The target is the response regulatory domain of the DNA-binding response regulator MtrA from Mycobacterium tuberculosis.

Target sequence: RILVVDDDASLAEMLTIVLRGEGFDTAVIGDGTQALTAVRELRPDLVLLDLMLPGMNGIDVCRVLRADSGVPIVMLTAKTDTVDVVLGLESGADDYIMKPFKPKELVARVRARL

Starting minibinder sequence: PSAEAAFELVYDAAYAVAEENGVPPETEPSDEARERMAGQVAERLVDVLTEDDLFGARSEVKKRAGGKPPAFVRFMERAIVVTLRRAVRRRQ

Structure prediction before any mutation:
């Protein structure tokens, strides 16, 4: 089961389509402040977490999740800023995927962390 | 095709479908009308654009639209999603 945390509804739907097409059960939330509750309730095997969330920064979401769970976290970023990647890895993220990404690359990185 | 070329194909198909349905680009269609028109766009694109192309086109739409996209841009996004759904369904 994969939890997608992304406020971009069209991208989240596209991710769901691709991941479900690969046989993964997928759930989506658009609000990073609800991520901890969602992880506790759904007990996902992996979290895809967008770096750029309104309100709560994706790095801060990652820190909150890591403090409570060992669930694999893969971050999605639209920027290649080295500082943001380093901060994300220091916050406990297991991997990063940069936008734009190919569907096959996304699936491969997800499988590698399961 | 490049992400820019894929974007233009989506744009052209979406514009043609909206015109055929009498929906001006600035008009917010009903959810039902948007879904119907998105299906019509998908019929035109599913044999033309790969899944990679669709993700590229979506990225280009987001890049150009900024934070609060107009109604036509949201229609393009919906059309991309519907096209992707059909493409994934067909390979199964």
């Amino acid at each position: 089961r994969i939890l997608v945390v992304d406020d971009d509804a069209s991208l989240a739907e596209m991710l769901t389509i691709v991941l479900r097409g690969e046989g993964f059960d997928t759930a989506v939330i658009g609000d990073g402040t609800q991520a901890l509750t969602a992880v506790r309730e759904l007990r996902p095997d992996l979290v895809l977490l967008d770096l750029m969330l309104p309100g709560m920064n994706g790095i801060d979401v990652c820190r909150v999740l890591r403090a409570d769970s060992g669930v694999p976290i893969v971050m999605l970023t639209a920027k290649t800023d080295t500082v943001d990647v380093v901060l994300g890895l220091e916050s406990g993220a297991d991997d990063y995927i940069m936008k734009p990404f190919k569907p096959k690359e996304l699936v491969a990185r997800v499988r590698a962390r399961l | 095709p490049s992400a820019e070329a894929a974007f233009e194909l989506v744009y052209d198909a979406a514009y043609a479908v909206a015109e055929e349905n009498g929906v001006p680009p600035e008009t917010e269609p009903s959810d039902e009308a948007r879904e119907r028109m998105a299906g019509q766009v998908a019929e035109r694109l599913v044999d033309v654009l790969t899944e990679d192309d669709l993700f590229g086109a979506r990225s280009e739409v987001k890049k150009r639209a900024g934070g609060k996209p107009p109604a036509f841009v949201r229609f393009m996004e919906r059309a991309i999603v519907v096209t992707l759904r059909r493409a994934v369904r067909r390979r199964q």

All structures here, and all verdicts on whether a change strengthens, weakens or maintains binding, are computed rather than measured.

The first variant makes the substitution S59D in helix 3 of the binder, and it is predicted to bind better than the starting design. Serine only grazes the target's P100, and aspartate does the same. Elsewhere, the binder's E77 comes to rest against the target's S10. A small shift in how the binder sits may contribute, but the contacts at position 59 do not explain the gain. This variant becomes the parent, the design on which the next change is made and against which it is judged.

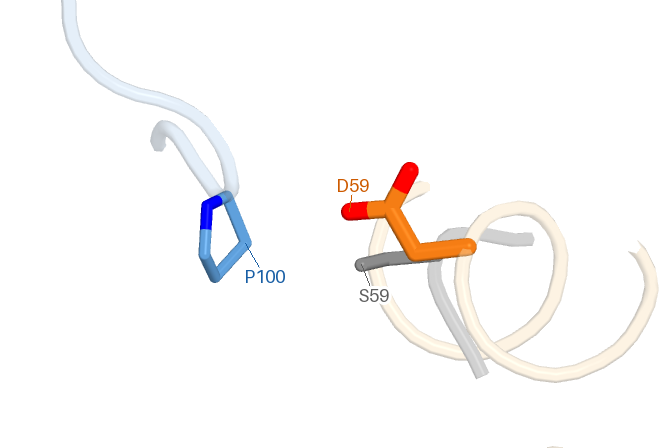
S59D beside the target's P100, with the old side chain in gray, the new one in orange and the target residue in blue. These views use one predicted model apiece and draw its polar contacts as dashes; the discussion ignores those that don't recur across predictions.

R58H, also in helix 3, improves predicted binding again. Arginine forms a salt bridge with the target's D8 and lies against its L11 and M14. Histidine keeps both hydrophobic contacts and exchanges the salt bridge for a hydrogen bond to the target's S10. An exposed salt bridge is often worth little because water competes for both charges, so a compact ring with less flexibility to lose may suit this spot better. H58 joins D59 in the parent.

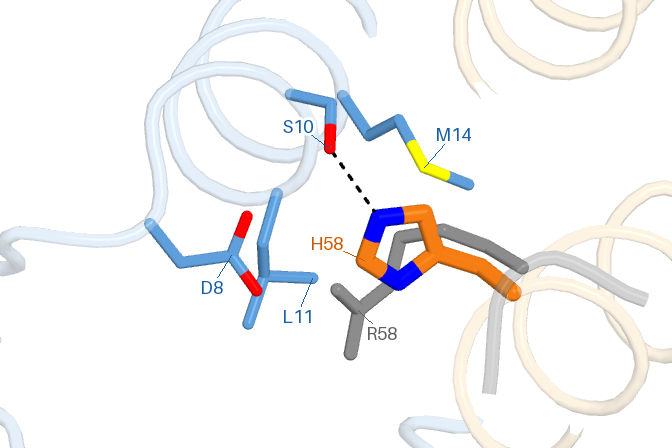
R58H with the target's D8, S10, L11 and M14.

With T83I, in helix 4, predicted binding stays about the same. Neither threonine nor isoleucine makes a lasting contact with the target, so the added hydrophobic surface has nothing to meet across the interface. The binder's H58 gains a hydrogen bond to the target's D8, while the binder's E77 comes close to that same negative charge. These shifts may cancel or simply be minor. The parent keeps T83.

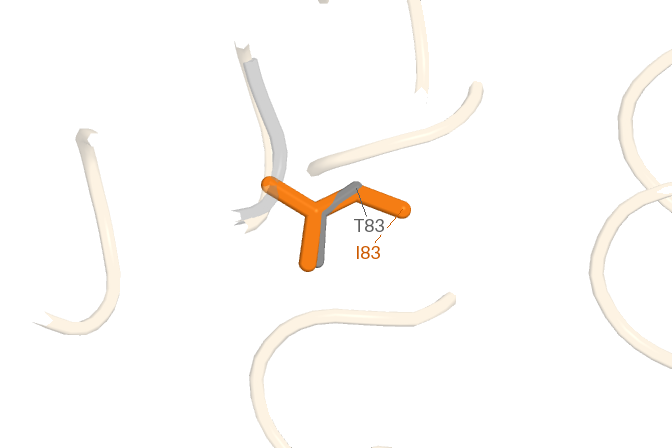
T83I, with no target residue near enough to be drawn.

The next variant combines A38G in helix 2, G56A in helix 3 and R90Q in helix 4, and is expected to bind about as well as the parent. Positions 38 and 90 do not engage the target before or after. At 56, alanine's methyl group turns a glancing touch on the target's P100 into closer packing, while the binder's E77 again approaches the like-charged D8 of the target. An added contact does not guarantee a gain, and the parent is unchanged.

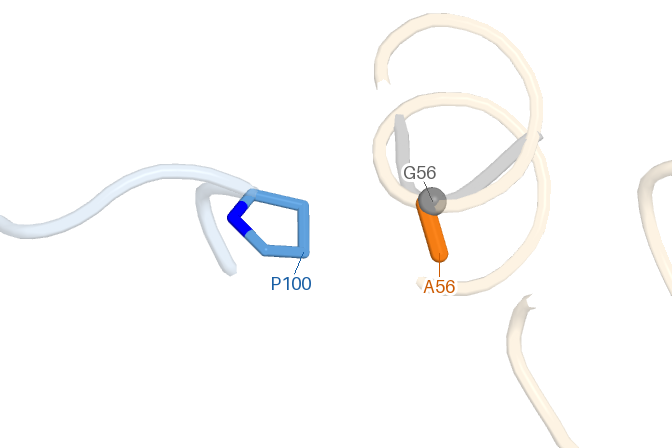
G56A next to the target's P100.

D52E in helix 3, together with R78Y and I80K in helix 4, gives a variant predicted to bind worse. E52 keeps the contact with the target's K102 and extends to its P103. Y78 loses the salt bridge that arginine makes with the target's E13 and finds no replacement. K80 still lies against the target's M14 and now hydrogen-bonds to its S10, while the binder's H58 moves its own hydrogen bond from S10 to the target's D8. The lost salt bridge and a new charge beside a hydrophobic methionine are both plausible costs, though their effects cannot be separated. None of the three is kept.

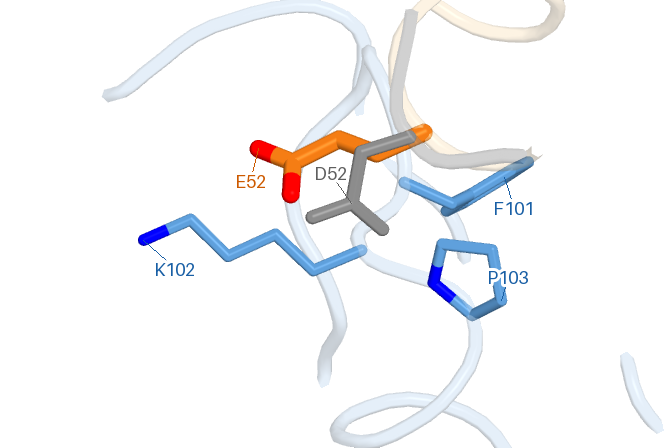
D52E with the target's F101, K102 and P103.

Making D52W, F55K and H58M together in helix 3 leaves predicted binding far worse. The variant cannot be placed reliably on the target, so only the parent's contacts offer clues. There, D52 rests against the target's K102, H58 hydrogen-bonds to its S10, and F55 sits in a hydrophobic patch formed by its L11, M14, V18, F101 and P103. Burying a charged lysine in that patch would probably be costly, although the other substitutions may share the blame. The variant is dropped.

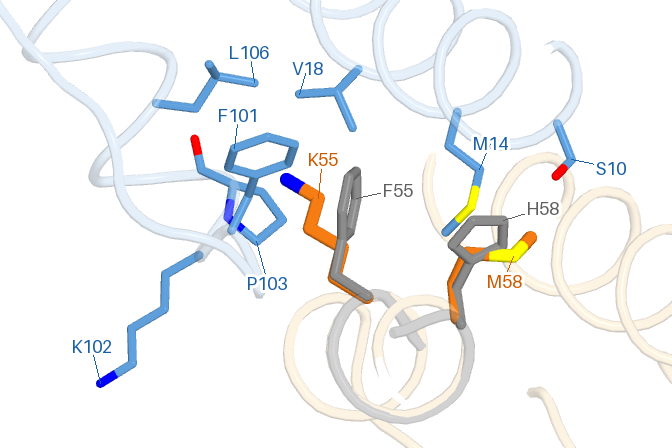
F55K and H58M laid onto the parent's pose, with the target's S10, M14, V18, F101, K102, P103 and L106.

A variant carrying F55S in helix 3, R91E in helix 4 and Q92L at the C-terminus is predicted to bind worse. Serine stays against the target's F101 and hydrogen-bonds to its backbone, but gives up the rest of the hydrophobic patch. Reversing the charge at 91 removes a salt bridge with the target's E22, and L92 loses glutamine's hydrogen bond to the backbone of the target's G21. Elsewhere, the binder's E51 meets the target's P103, and the binder's L84 leaves the target's V18. With losses at all three substituted sites, no single cause can be assigned. The parent stays.

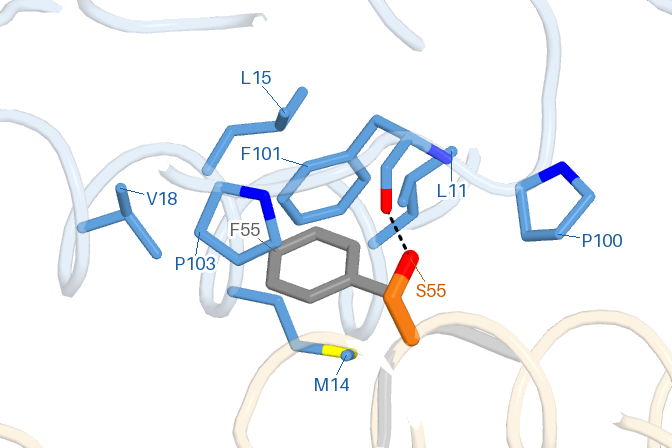
F55S among the target's L11, M14, L15, V18, P100, F101 and P103.

K68M, in a binder loop, makes no appreciable difference to predicted binding. Neither side chain holds a contact with the target, which probably explains why removing the charge matters so little. The binder's E77 again drifts toward the target's D8 without evident cost. Lysine is retained.

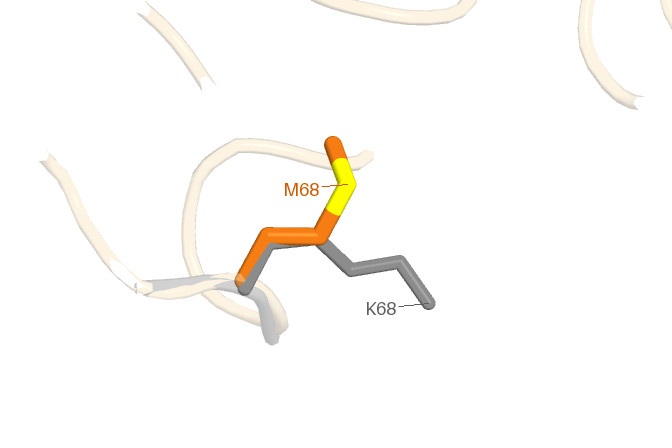
K68M, with no target residue within drawing range.

R90Q on its own, in helix 4, is likewise predicted to bind much like the parent. Neither arginine nor glutamine engages the target, even though the binder's neighboring R91 pairs with the target's E22. Consecutive residues in a helix point about 100 degrees apart, so neighbors can have very different roles. The parent remains as it is.

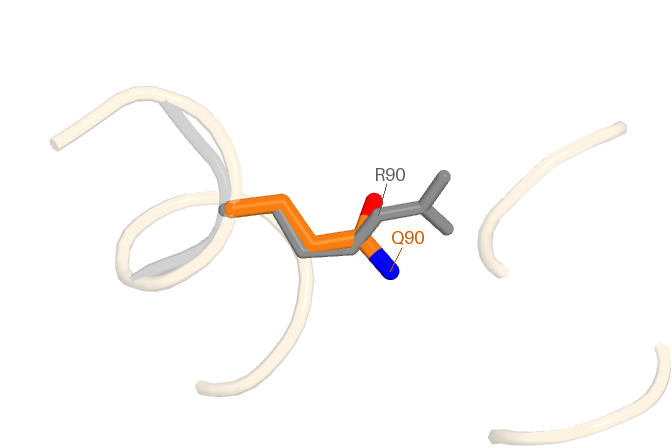
R90Q, with no target residue close enough to show.

When F55I and G56A in helix 3 are combined with R90Q, the variant is predicted to bind better. Isoleucine keeps phenylalanine's contacts with the target's F101 and P103 and adds its P100, but no longer reaches its L11, M14 or V18. A56 only brushes P100, as glycine does, and Q90 stays out of the interface. The binder's D52, I80 and L84 also lose their packing against the target's K102, M14 and V18, respectively.

Since G56A and R90Q have so far appeared only in neutral variants, F55I is the likeliest source of the gain, though it is not tested alone. A compact, branched hydrophobic side chain may fit the target's loop more comfortably than a ring, but the contact changes are mostly losses and do not themselves explain the result. All three substitutions pass into the parent.

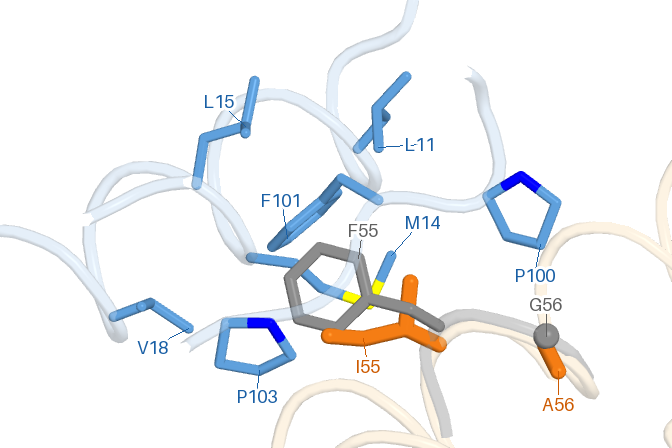
F55I and G56A with the target's L11, M14, L15, V18, P100, F101 and P103.

D52A and I55Y in helix 3, with Q92M at the C-terminus, yield a variant expected to bind far worse. Tyrosine reaches the target's L11, M14 and V18 as well as its F101 and P103, and hydrogen-bonds to the backbone of M14, but leaves P100. Helix 4 of the binder also gains contacts with the target's M14 and V18. Meanwhile, A52 loses a faint touch on the target's K102, and M92 loses one on its G21. These contacts do not account for so large a drop. Burying tyrosine's hydroxyl or removing the binder's negative charge near K102 might contribute. The substitutions are discarded.

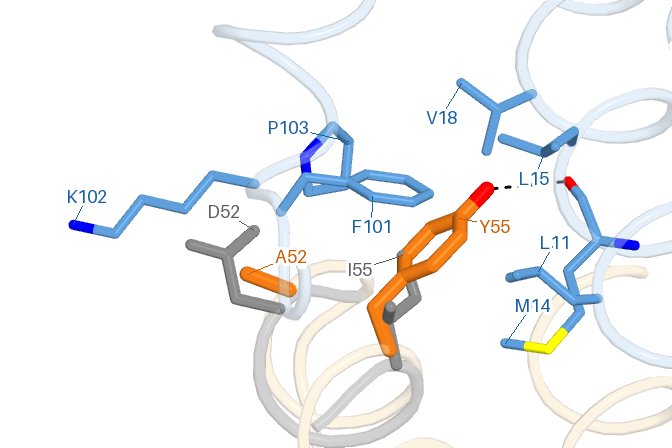
I55Y and D52A with the target's L11, M14, L15, V18, F101, K102 and P103.

L9R, in helix 1 of the binder, leaves predicted binding essentially unchanged. Exchanging a hydrophobic side chain for a charged one is a big chemical step, but neither has a stable contact with the target. The parent keeps leucine.

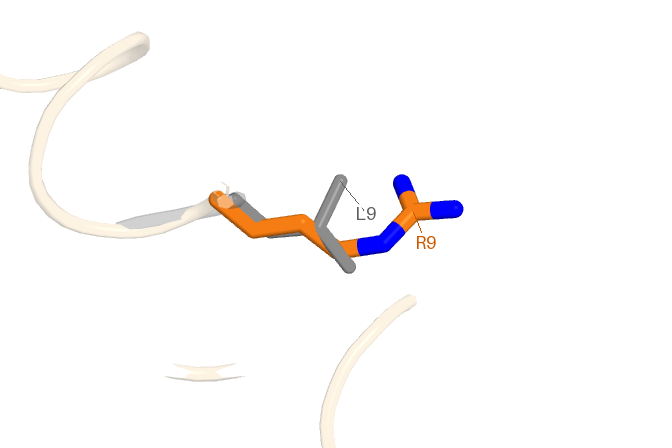
L9R, with no target residue near enough to appear.

The combination of I55G and A56G in helix 3 with L84Q in helix 4 is predicted to bind far worse, and no dependable bound arrangement emerges. In the parent, I55 lies against the target's P100, F101 and P103, A56 grazes P100, and L84 covers the target's M14 and I17. The substitutions remove one hydrophobic side chain from the heart of the interface and make another polar, and two adjacent glycines may also loosen helix 3. Any of these could matter, and none is carried forward.

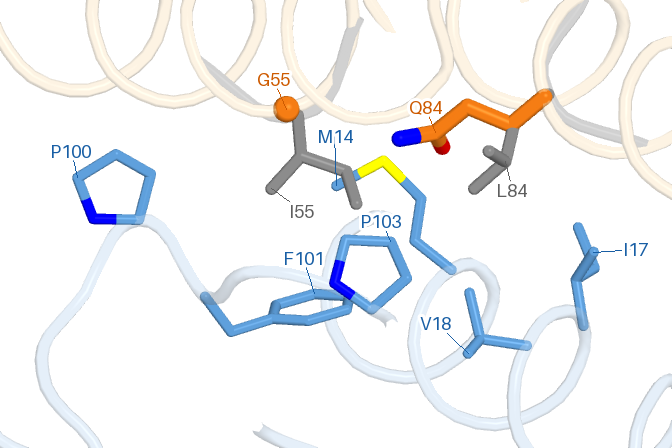
I55G and L84Q laid onto the parent's pose, with the target's M14, I17, V18, P100, F101 and P103.

Q92K alone, at the binder's C-terminus, worsens predicted binding. In this parent, glutamine only skims the target's G21, and lysine makes no lasting contact at all. So small a loss does not clearly explain the outcome, though a neutral amide may suit this edge of the interface better than a positive charge. Q92 stays.

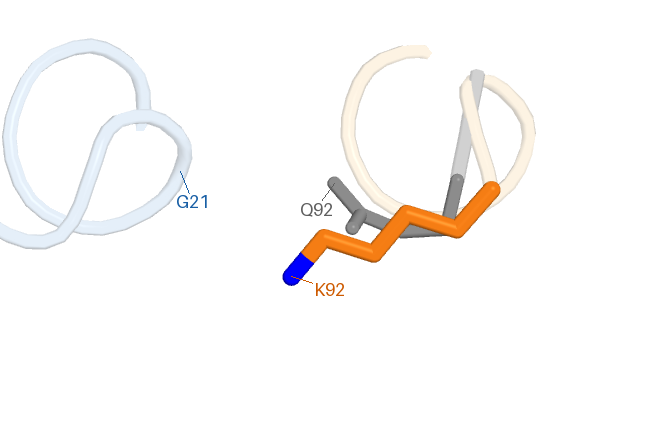
Q92K near the target's G21.

With E51W in helix 3 and E77H and V88F in helix 4, the binder is expected to bind far worse. Its position on the target becomes uncertain, so the new contacts are unknown. In the parent, E51 and E77 lightly touch the target's P103 and S10, respectively, and V88 rests on its I17. The larger rings may crowd the interface, but the three effects cannot be told apart. The variant is set aside.

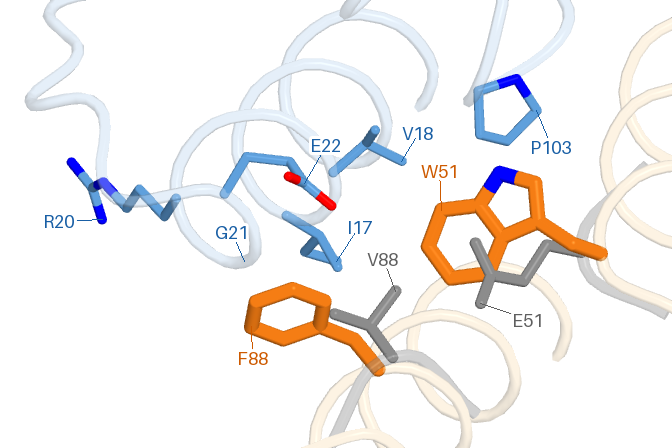
V88F and E51W laid onto the parent's pose, with the target's I17, V18, R20, G21, E22 and P103.

E77T, in helix 4, is predicted to bind about as well as the parent. Threonine, like glutamate, only brushes the target's S10, while the binder's V81 trades its contact with S10 for one with the target's M14. The negative charge at 77 therefore appears dispensable, but removing it brings no advantage and the parent keeps it.

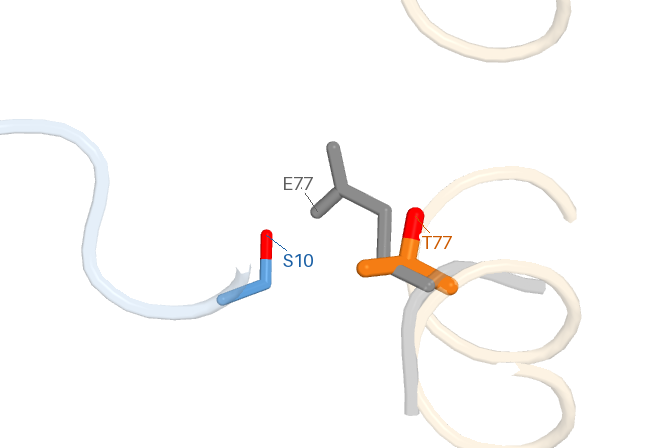
E77T beside the target's S10.

After D59Q, in helix 3, predicted binding also holds steady. Aspartate sits against the target's P100 in this parent, and glutamine does the same, suggesting that the contact does not need a negative charge. D59 is retained.

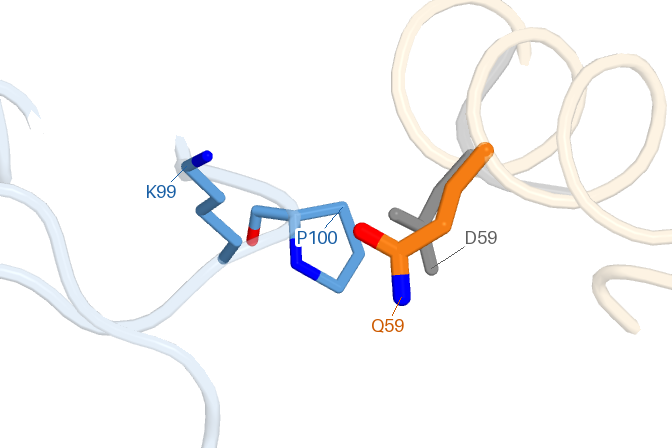
D59Q with the target's K99 and P100.

The best design overall carries F55I, G56A, R58H, S59D and R90Q. It is predicted to bind far better than the starting design, and its interface is modelled with confidence.

Final sequence: PSAEAAFELVYDAAYAVAEENGVPPETEPSDEARERMAGQVAERLVDVLTEDDLIAAHDEVKKRAGGKPPAFVRFMERAIVVTLRRAVRQRQ

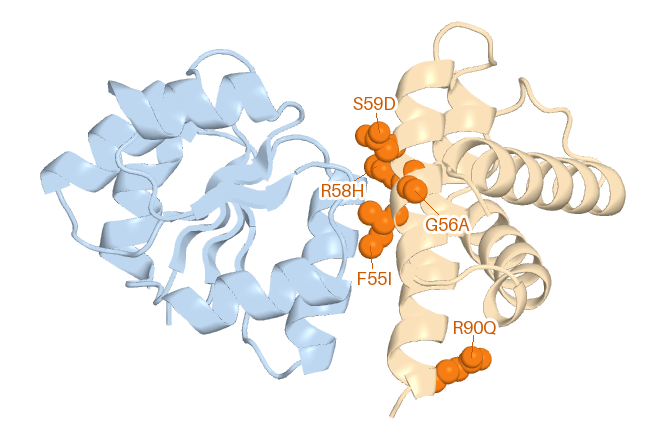
The final complex, with the target in pale blue, the binder in pale orange and the side chains that differ from the start as orange spheres.

For this target, the predictions favor a binder whose helices 3 and 4 present moderately sized hydrophobic side chains bordered by positive charges. On helix 3, the best design has isoleucine at 55 against the target's P100, F101 and P103. Histidine is preferred to arginine at 58, where it hydrogen-bonds to the target's S10 and covers its L11 and M14, and either aspartate or glutamine serves at 59, beside the target's P100. On helix 4, V81 meets the target's S10 and E13, L84 its M14 and I17, and V88 its I17. Around these, the binder's K62 pairs with the target's D8, R78 and R85 with its E13, and R91 with its E22, though none of these helix 4 contacts or salt bridges is tested in isolation. Glutamine is favored over lysine at the binder's position 92.

The predictions disfavor variants that put lysine, serine, glycine or tyrosine at binder position 55, make 80 or 84 charged or polar, remove the arginine at 78 or 91, or add bulky rings at 51 and 88. Each of those warnings comes from combined substitutions and is correspondingly tentative. The changes tried at binder positions 9, 38, 68, 83 and 90, which do not engage the target, offer little, and extra contacts alone are no assurance of better predicted binding.